Scientist: The target is a transcriptional regulator from Spirochaetota, possibly just one domain of it: MGVIIKDIKKNNNEIIRVEISEYQGKELINLRIWYQTIDNGEVVYKPTQKGVALSVDKFSELQEAITKIAEYLHDKKHGTTPHNV

The starting nanobody, numbered sequentially along its chain, is: EVQLVESGGGLVQPGGSLRLSCAASGVSDSSGLMGWFRQAPGKGREFVATHAPLEDGVRTNYADSVKGRFTISRDNAGNSVYLQMNSLRAEDTAVYYCLFLELDSSRPSRSLAYWGQGTQVTVSS

Predicted starting complex, target first:
């Protein structure tokens, strides 16, 4: 039982699925690799054991980390840009 | 556009062997899932085998009715898939269709499926 937030293409057969799931009454942010396969003539996705889950209470810390990743990637692309000199 | 061409079908006696080939063209990433389905007269299309390259290796999958008799393989260029069919039985008589799946970059949970036109396999004494 989960709410799919986003599927990110990893390669032609695998996705990283971002979902809100529940375990023992707690809501979790789950990032997990899923793979496509054929089951009973239809394309289906099955989860792998590769993934992490964290409490939704950690969302603000995760968001801060993503913001810092964005800053790092911007600085790397543009080299050493003096912002506070 | 992706196009698939099957070959290698024909007439064979029970217990015989055939090797089917499928060549894919127009693919931007040849690492998509490839496989085989078949359709016997008066029946729906049924799964036979798949070959899926993954980061950690290759996943193959077979229908129970062909396990131990059929082997799927793929060249390392990734554009061709093969089905080695051994110990053929009358029940294997069907049109065999090649499949290529790729993930839609805009909606990865919706696979894009491409089918060949099929090759006839007939197993008869």
């Amino acid at each position: 039982m989960g709410v799919i937030i986003k599927d990110i293409k990893k390669n032609n057969n695998e996705i990283i699925r971002v979902e809100i799931s529940e375990y023992q009454g707690k809501e979790l942010i789950n990032l997990r690799i899923w793979y496509q396969t054929i089951d009973n003539g239809e394309v289906v996705y099955k989860p792998t054991q590769k993934g992490v889950a964290l409490s939704v209470d950690k969302f603000s810390e995760l968001q801060e980390a993503i913001t810092k990743i964005a800053e790092y990637l911007h600085d790397k692309k543009h080299g050493t840009t003096p912002h506070n000199v | 556009e992706v196009q698939l061409v099957e070959s290698g079908g024909g007439l064979v006696q029970p217990g015989g062997s055939l090797r089917l080939s499928c060549a894919a063209s127009g693919v931007s990433d040849s690492s998509g899932l490839m496989g085989w389905f078949r359709q016997a007269p008066g029946k729906g299309r049924e799964f036979v085998a798949t070959h899926a390259p993954l980061e950690d290796g290759v996943r193959t999958n077979y229908a129970d009715s062909v396990k131990g008799r059929f082997t799927i393989s793929r060249d390392n260029a990734g554009n061709s898939v093969y089905l080695q069919m051994n110990s053929l039985r009358a029940e294997d008589t069907a049109v065999y269709y090649c499949l290529f799946l790729e993930l839609d970059s805009s909606r990865p949970s919706r696979s894009l499926a491409y089918w060949g036109q099929g090759t006839q396999v007939t197993v008869s004494s």

Colleague: All structures and outcomes here are computed predictions, with no experimental check.

Scientist: The first step is L54→R in the binder's CDR2, where leucine packs against target E14 and Y35. Should I worry about binding?

Colleague: Yes, it is predicted to worsen, and the model finds no reliable placement for the binder. Arginine could pair with E14, but probably replaces leucine's nonpolar packing poorly. The starting design remains the running best.

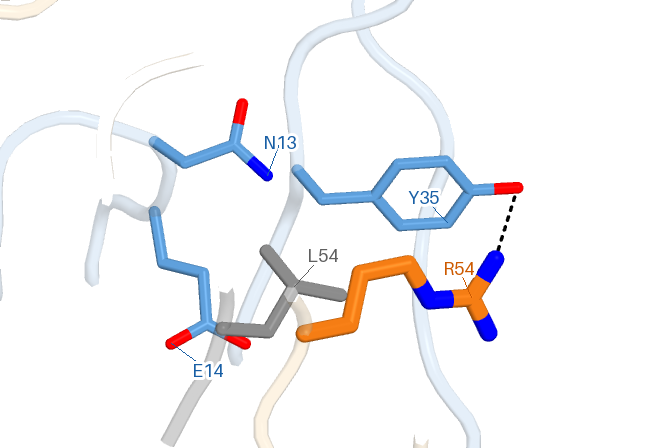
L54→R is shown near target N13, E14 and Y35, with the old side chain gray, the new one orange and target residues blue. Each close-up shows one of several predicted models, with close polar atoms joined by dashes; only those that persist from model to model count as bonds in the text.

Scientist: CDR3's S109 rests against target D7. Does S109→G tighten or loosen the modelled complex?

Colleague: It tightens it, and the edit enters the running best. Glycine only grazes target D7, I15, R17 and Y45, while binder L103 and P108 lose backbone hydrogen bonds. The contacts don't explain the gain; perhaps serine's hydroxyl fits poorly here.

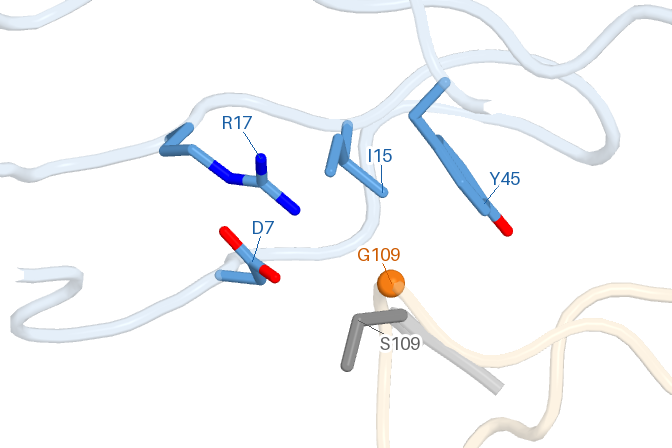
S109→G is shown with target D7, I15, R17 and Y45.

Scientist: Next come D56→N, L103→Y and G109→L. In CDR2, D56 forms a salt bridge with target K50 but lies near the like-charged E14. CDR3's L103 packs against target K9, N12, N13 and Y45, and G109 makes those glancing contacts. Can I order this without losing binding?

Colleague: Predicted binding holds about steady, so the running best stays. The binder shifts: N56 has no lasting contact, Y103 touches target K9 and N12, and L109 meets D7, K9 and I15. New packing may offset the lost salt bridge.

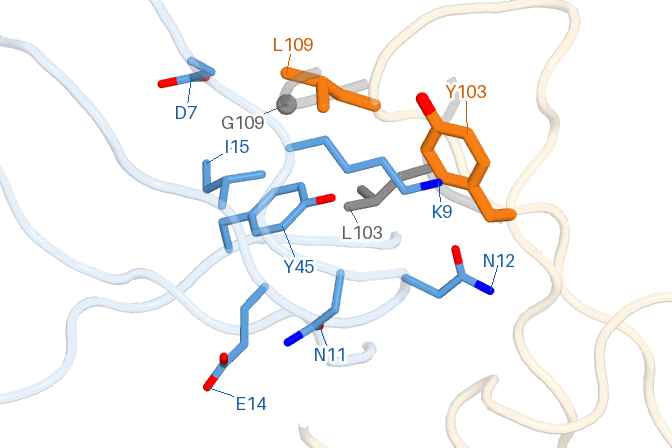
L103→Y and G109→L are shown with target D7, K9, N12, I15 and Y45.

Scientist: CDR1's D29 touches target N12 and shares a backbone hydrogen bond with it. In CDR2, T50 contacts target I38, and L54 contacts E14 and Y35. Would D29→F, T50→F and L54→P compromise the hold?

Colleague: Yes, severely in the prediction, leaving no trustworthy arrangement. Two new rings may crowd the interface and proline may distort CDR2, but their effects can't be separated.

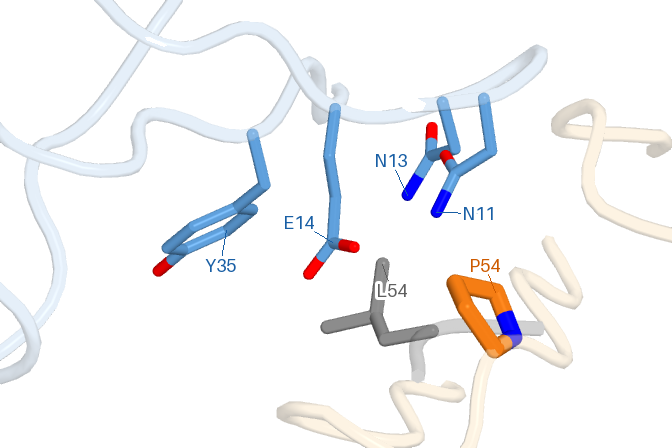
L54→P is shown with target N13, E14 and Y35.

Scientist: CDR2's E55 has a salt bridge to target K10 and a backbone hydrogen bond to E14, despite matching E14's charge. In CDR3, E102 has no consistent partner, and L103 sits against target K9, N12, N13 and Y45. Should E55→N, E102→V and L103→Y worry me?

Colleague: Yes, predicted binding falls, and the placement becomes uncertain. Y103 is tolerated in the earlier combination, so I suspect the other two edits, especially removing the charge that pairs with K10.

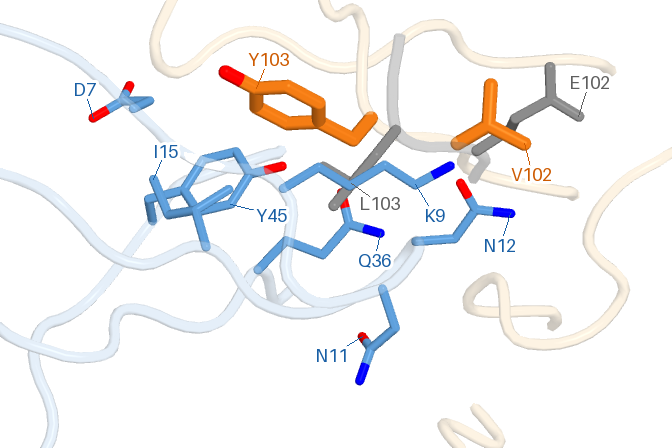
L103→Y and E102→V are shown with target K9, N12, Q36 and Y45.

Scientist: What about L54→F, L103→H and S111→T? The leucines pack as before, and CDR3's S111 hydrogen-bonds to target Q36 and Y45. Is the modelled complex tighter or looser?

Colleague: Much looser, with no dependable binding geometry. Rings may fit the leucine sites badly, or threonine's methyl may disturb the hydrogen bonds.

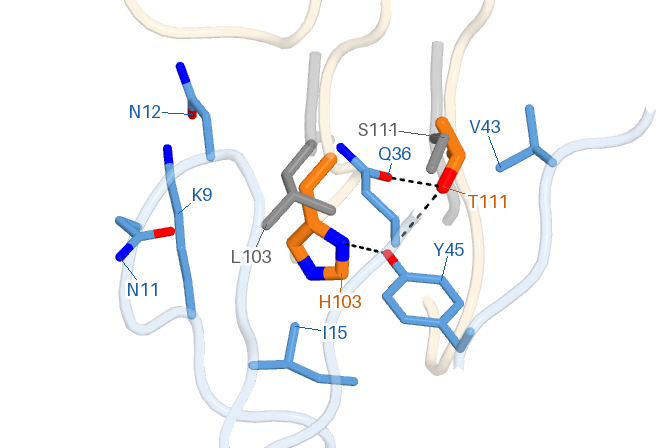
L103→H and S111→T are shown with target K9, N12, Q36 and Y45.

Scientist: Within CDR2, A52 brushes target N13, L54 packs against E14 and Y35, and E55 pairs with K10. Is it safe to order A52→T, L54→R and E55→Q?

Colleague: No, binding is expected to drop, and the model can't settle on a placement. R54 is unfavorable alone and may suffice to explain this, though glutamine also gives up the salt bridge.

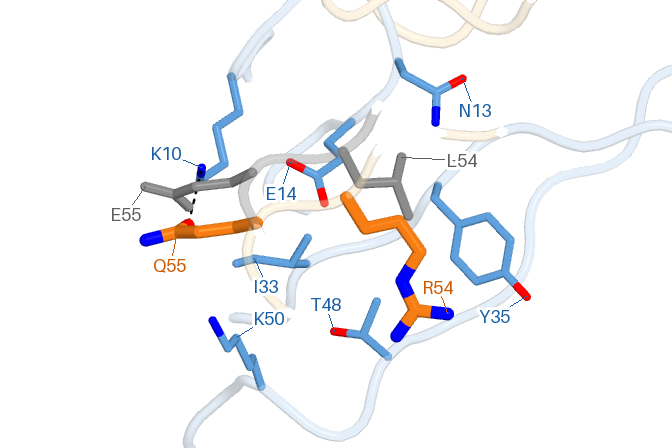
E55→Q and L54→R are shown with target K10, E14 and Y35.

Scientist: Besides E55's link to target K10, CDR2's R59 packs against and hydrogen-bonds to target Y35, and CDR3's P108 lies on D7 and K9. Would E55→D, R59→F and P108→N weaken the hold?

Colleague: Likely so, and the predicted geometry is unreliable. Aspartate keeps the charge but has less reach, phenylalanine lacks arginine's hydrogen-bond donors, and asparagine loses proline's rigidity. Any could matter.

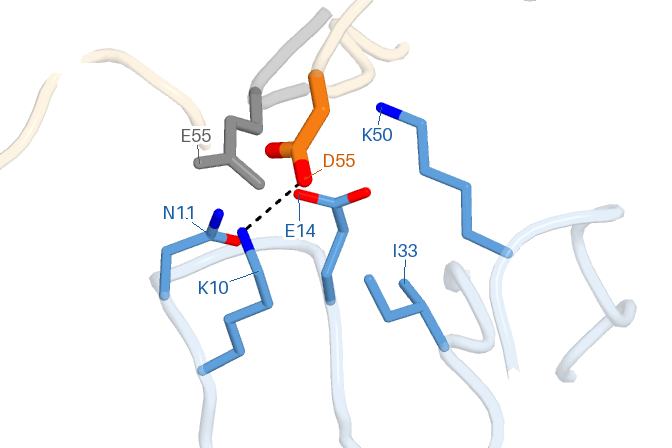
E55→D is shown with target K10, E14 and K50.

Scientist: In CDR1, D29 bonds to target N12, and G32 skims N12 and N13. CDR3's L101 packs against target Q36 and V43. Is there cause for concern with D29→N, G32→I and L101→V?

Colleague: Yes, predicted binding weakens, with no clear docking position. Isoleucine may need room that glycine leaves free, but this step doesn't isolate it.

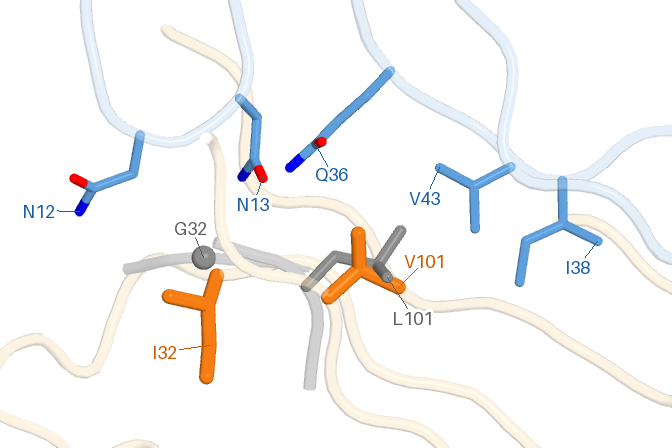
L101→V and G32→I are shown with target N12, N13, Q36 and V43.

Scientist: CDR1's L33 has a backbone hydrogen bond to target N13, CDR2's D56 pairs with K50, and CDR3's L99 touches I38. Which way do L33→Y, D56→E and L99→K move the modelled complex?

Colleague: It loosens greatly, and no credible arrangement emerges. Lysine puts a charge beside the nonpolar I38, which is plausibly costly, and tyrosine may add crowding.

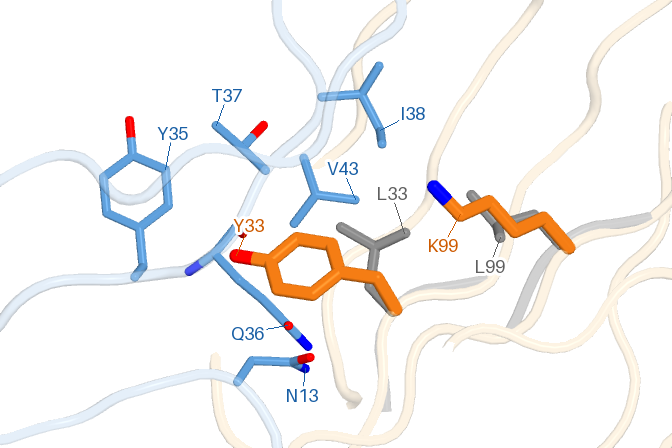
L33→Y and L99→K are laid onto the earlier design's pose, with target N13, Q36, I38 and V43.

Scientist: Can I order G109→L alone without losing binding? The glycine just skims target D7, I15, R17 and Y45.

Colleague: Yes, modelled binding is about unchanged, so the running best keeps glycine. Leucine packs against target D7, I8 and K9, while CDR1 trades hydrogen bonds to N13 for ones to N12. There seems to be room at 109, with little reward for filling it.

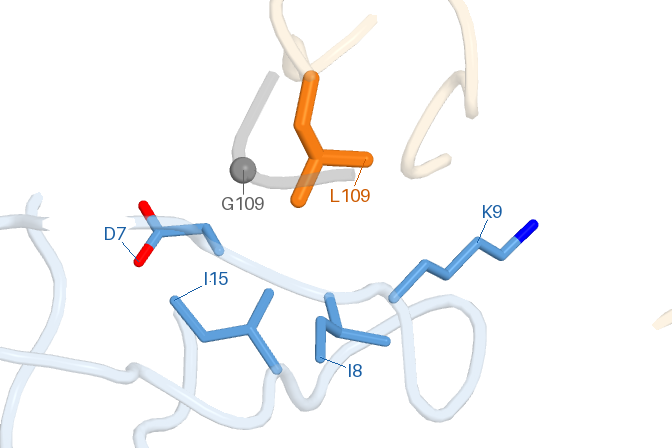
G109→L is shown with target D7, I8, K9 and I15, with the old binder laid onto the new pose.

Scientist: CDR1's S31 has a backbone hydrogen bond to target N13, E55 pairs with K10, and L101 contacts Q36 and V43. Would S31→Q, E55→I and L101→V compromise the hold?

Colleague: Yes, the predicted loss is large, and the binder has no convincing placement. Isoleucine can't form the K10 salt bridge, a plausible cause, although E55 is never changed alone.

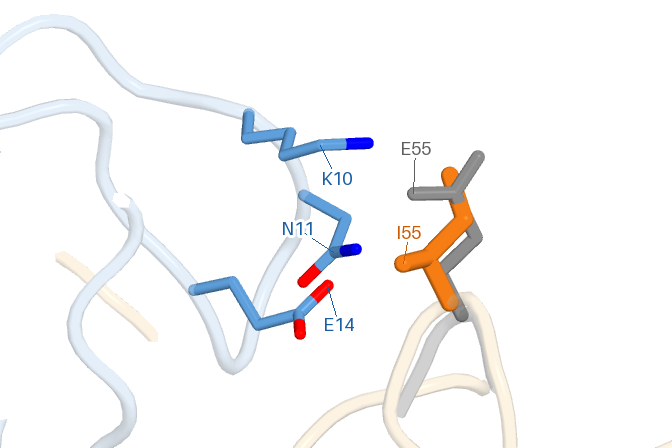
E55→I is shown with target K10, N11 and E14.

Scientist: Now take A52→S, L101→A and L103→P. A52 brushes target N13, L101 meets Q36 and V43, and L103 meets K9, N12, N13 and Y45. Should I fear for binding?

Colleague: No, it is predicted to improve greatly, and all three join the running best. S52 hydrogen-bonds to target N13 and the Q36 backbone. A101 keeps V43 and gains a backbone hydrogen bond to Q36, while P103 packs against K9, N12 and I15. Binder L33 picks up target Q36 and I38, though it and S31 lose backbone bonds to N13. Added hydrogen bonds, a closer fit and a stiffer CDR3 may all help; no single edit can take the credit.

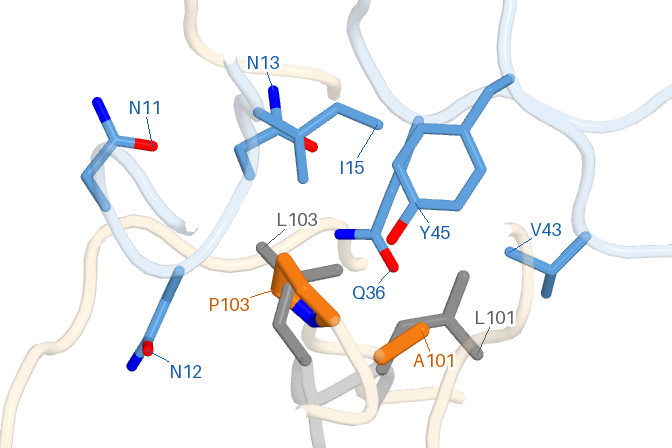
L103→P and L101→A are shown with target N12, I15, Q36 and V43.

Scientist: Neither S28 in CDR1 nor R107 in CDR3 touches the target consistently. Do S28→T and R107→T tighten or loosen the modelled complex?

Colleague: They tighten it, and both carry forward. Neither threonine makes a stable contact. Binder P108 regains packing against target D7 and K9 and its backbone bond to Y45, while binder residues 109 to 111 lose bonds to D7 or Y45. The benefit may be indirect, through loop shape.

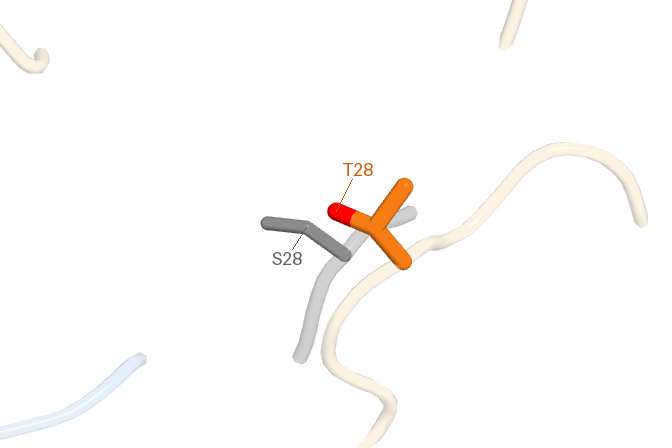
S28→T is shown, with no target residue close enough to draw.

Scientist: Binder S52 hydrogen-bonds to target N13 and the Q36 backbone. Can I safely order S52→D?

Colleague: No, predicted binding drops sharply, with no reliable placement. Aspartate is larger, charged and normally unable to donate a side-chain hydrogen bond. Since alanine is tolerated earlier, bulk or charge probably matters beyond the lost hydroxyl.

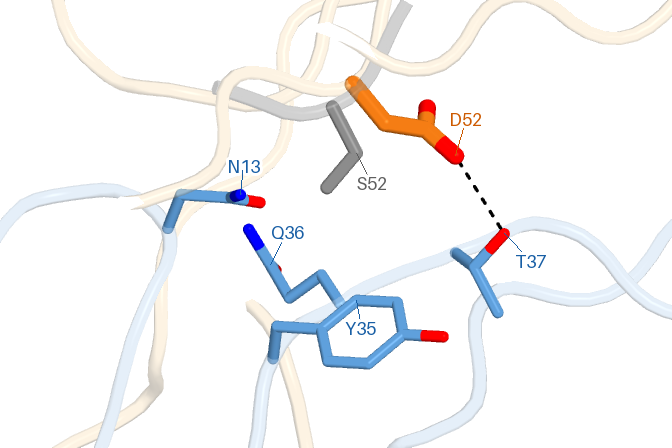
S52→D is shown with target N13, Y35, Q36 and T37.

Scientist: Binder D29 contacts and bonds to target N12, which CDR3's F100 only grazes. Would D29→L and F100→Y compromise the hold?

Colleague: Yes, the modelled hold weakens. L29 loses steady contact and Y100 still only grazes N12. Binder S31 and P103 gain contacts with target N13, but E102 loses a hydrogen bond to N12 and E55 loses one to E14. Leucine may suit this polar loop poorly.

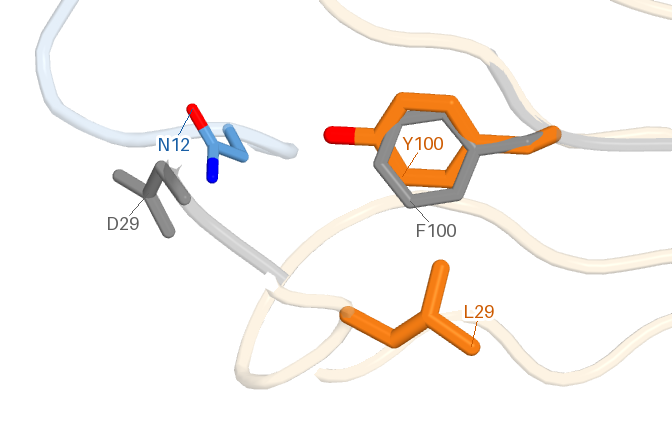
D29→L and F100→Y are shown with target N12, with the old binder laid onto the new pose.

Scientist: Binder S31 brushes target N12 and N13, CDR2's P53 has a backbone hydrogen bond to N13, and P103 packs against K9, N12 and I15. Should I worry about S31→F, P53→I and P103→E?

Colleague: Yes, predicted binding is far worse. Yet F31 touches target N11, I53 keeps the N13 bond, and E103 adds hydrogen bonds to K9, N12 and Y45. These contacts don't explain the loss; removing two prolines may leave the loops too flexible.

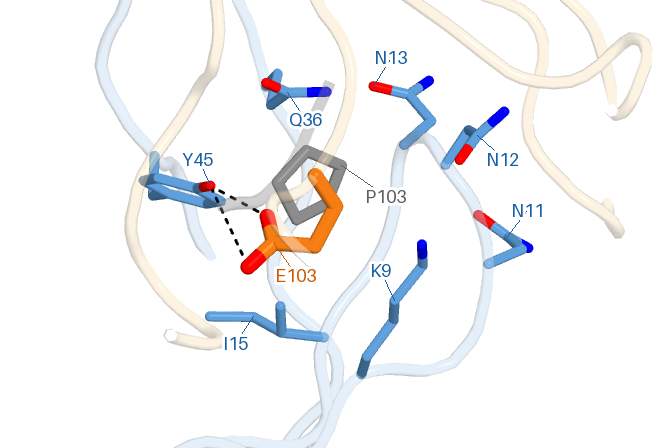
P103→E is shown with target K9, N12, I15 and Y45.

Scientist: Which design is best overall?

Colleague: The one carrying S28→T, A52→S, L101→A, L103→P, R107→T and S109→G. It is predicted to bind far better than the start, with moderate confidence in its interface.

Its sequence is: EVQLVESGGGLVQPGGSLRLSCAASGVTDSSGLMGWFRQAPGKGREFVATHSPLEDGVRTNYADSVKGRFTISRDNAGNSVYLQMNSLRAEDTAVYYCLFAEPDSSTPGRSLAYWGQGTQVTVSS

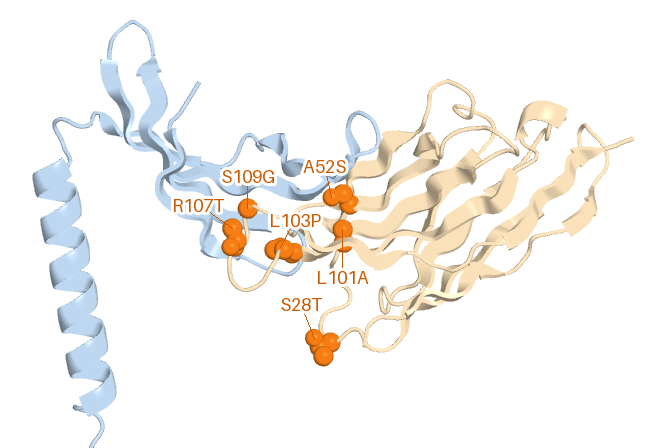
The whole final complex is shown with the target pale blue, the binder pale orange and side chains that differ from the start as orange spheres.

Scientist: So what does this target want from a binder?

Colleague: The predictions favor nonpolar packing on its strands: binder L33, F37 and F47 around target I38, and L54 against E14 and Y35, with R59 also on Y35. Its loops suit polar partners: binder D29 and E102 at target N12, and the acidic E55 and D56 at K10 and K50, though D56 seems more dispensable.

They also favor a small hydrogen-bond donor at binder 52, between target N13 and Q36, in combination with compact A101 against V43 and P103 against K9, N12 and I15. Binder P53, P108 and S111 add hydrogen bonds to target N13, Y45 and Q36, respectively, and position 109 accepts glycine or leucine.

The clearest things to avoid are arginine at binder 54 and aspartate at 52. Replacing E55, enlarging CDR1 residues or removing the prolines also looks unfavorable, but that evidence comes only from combined edits.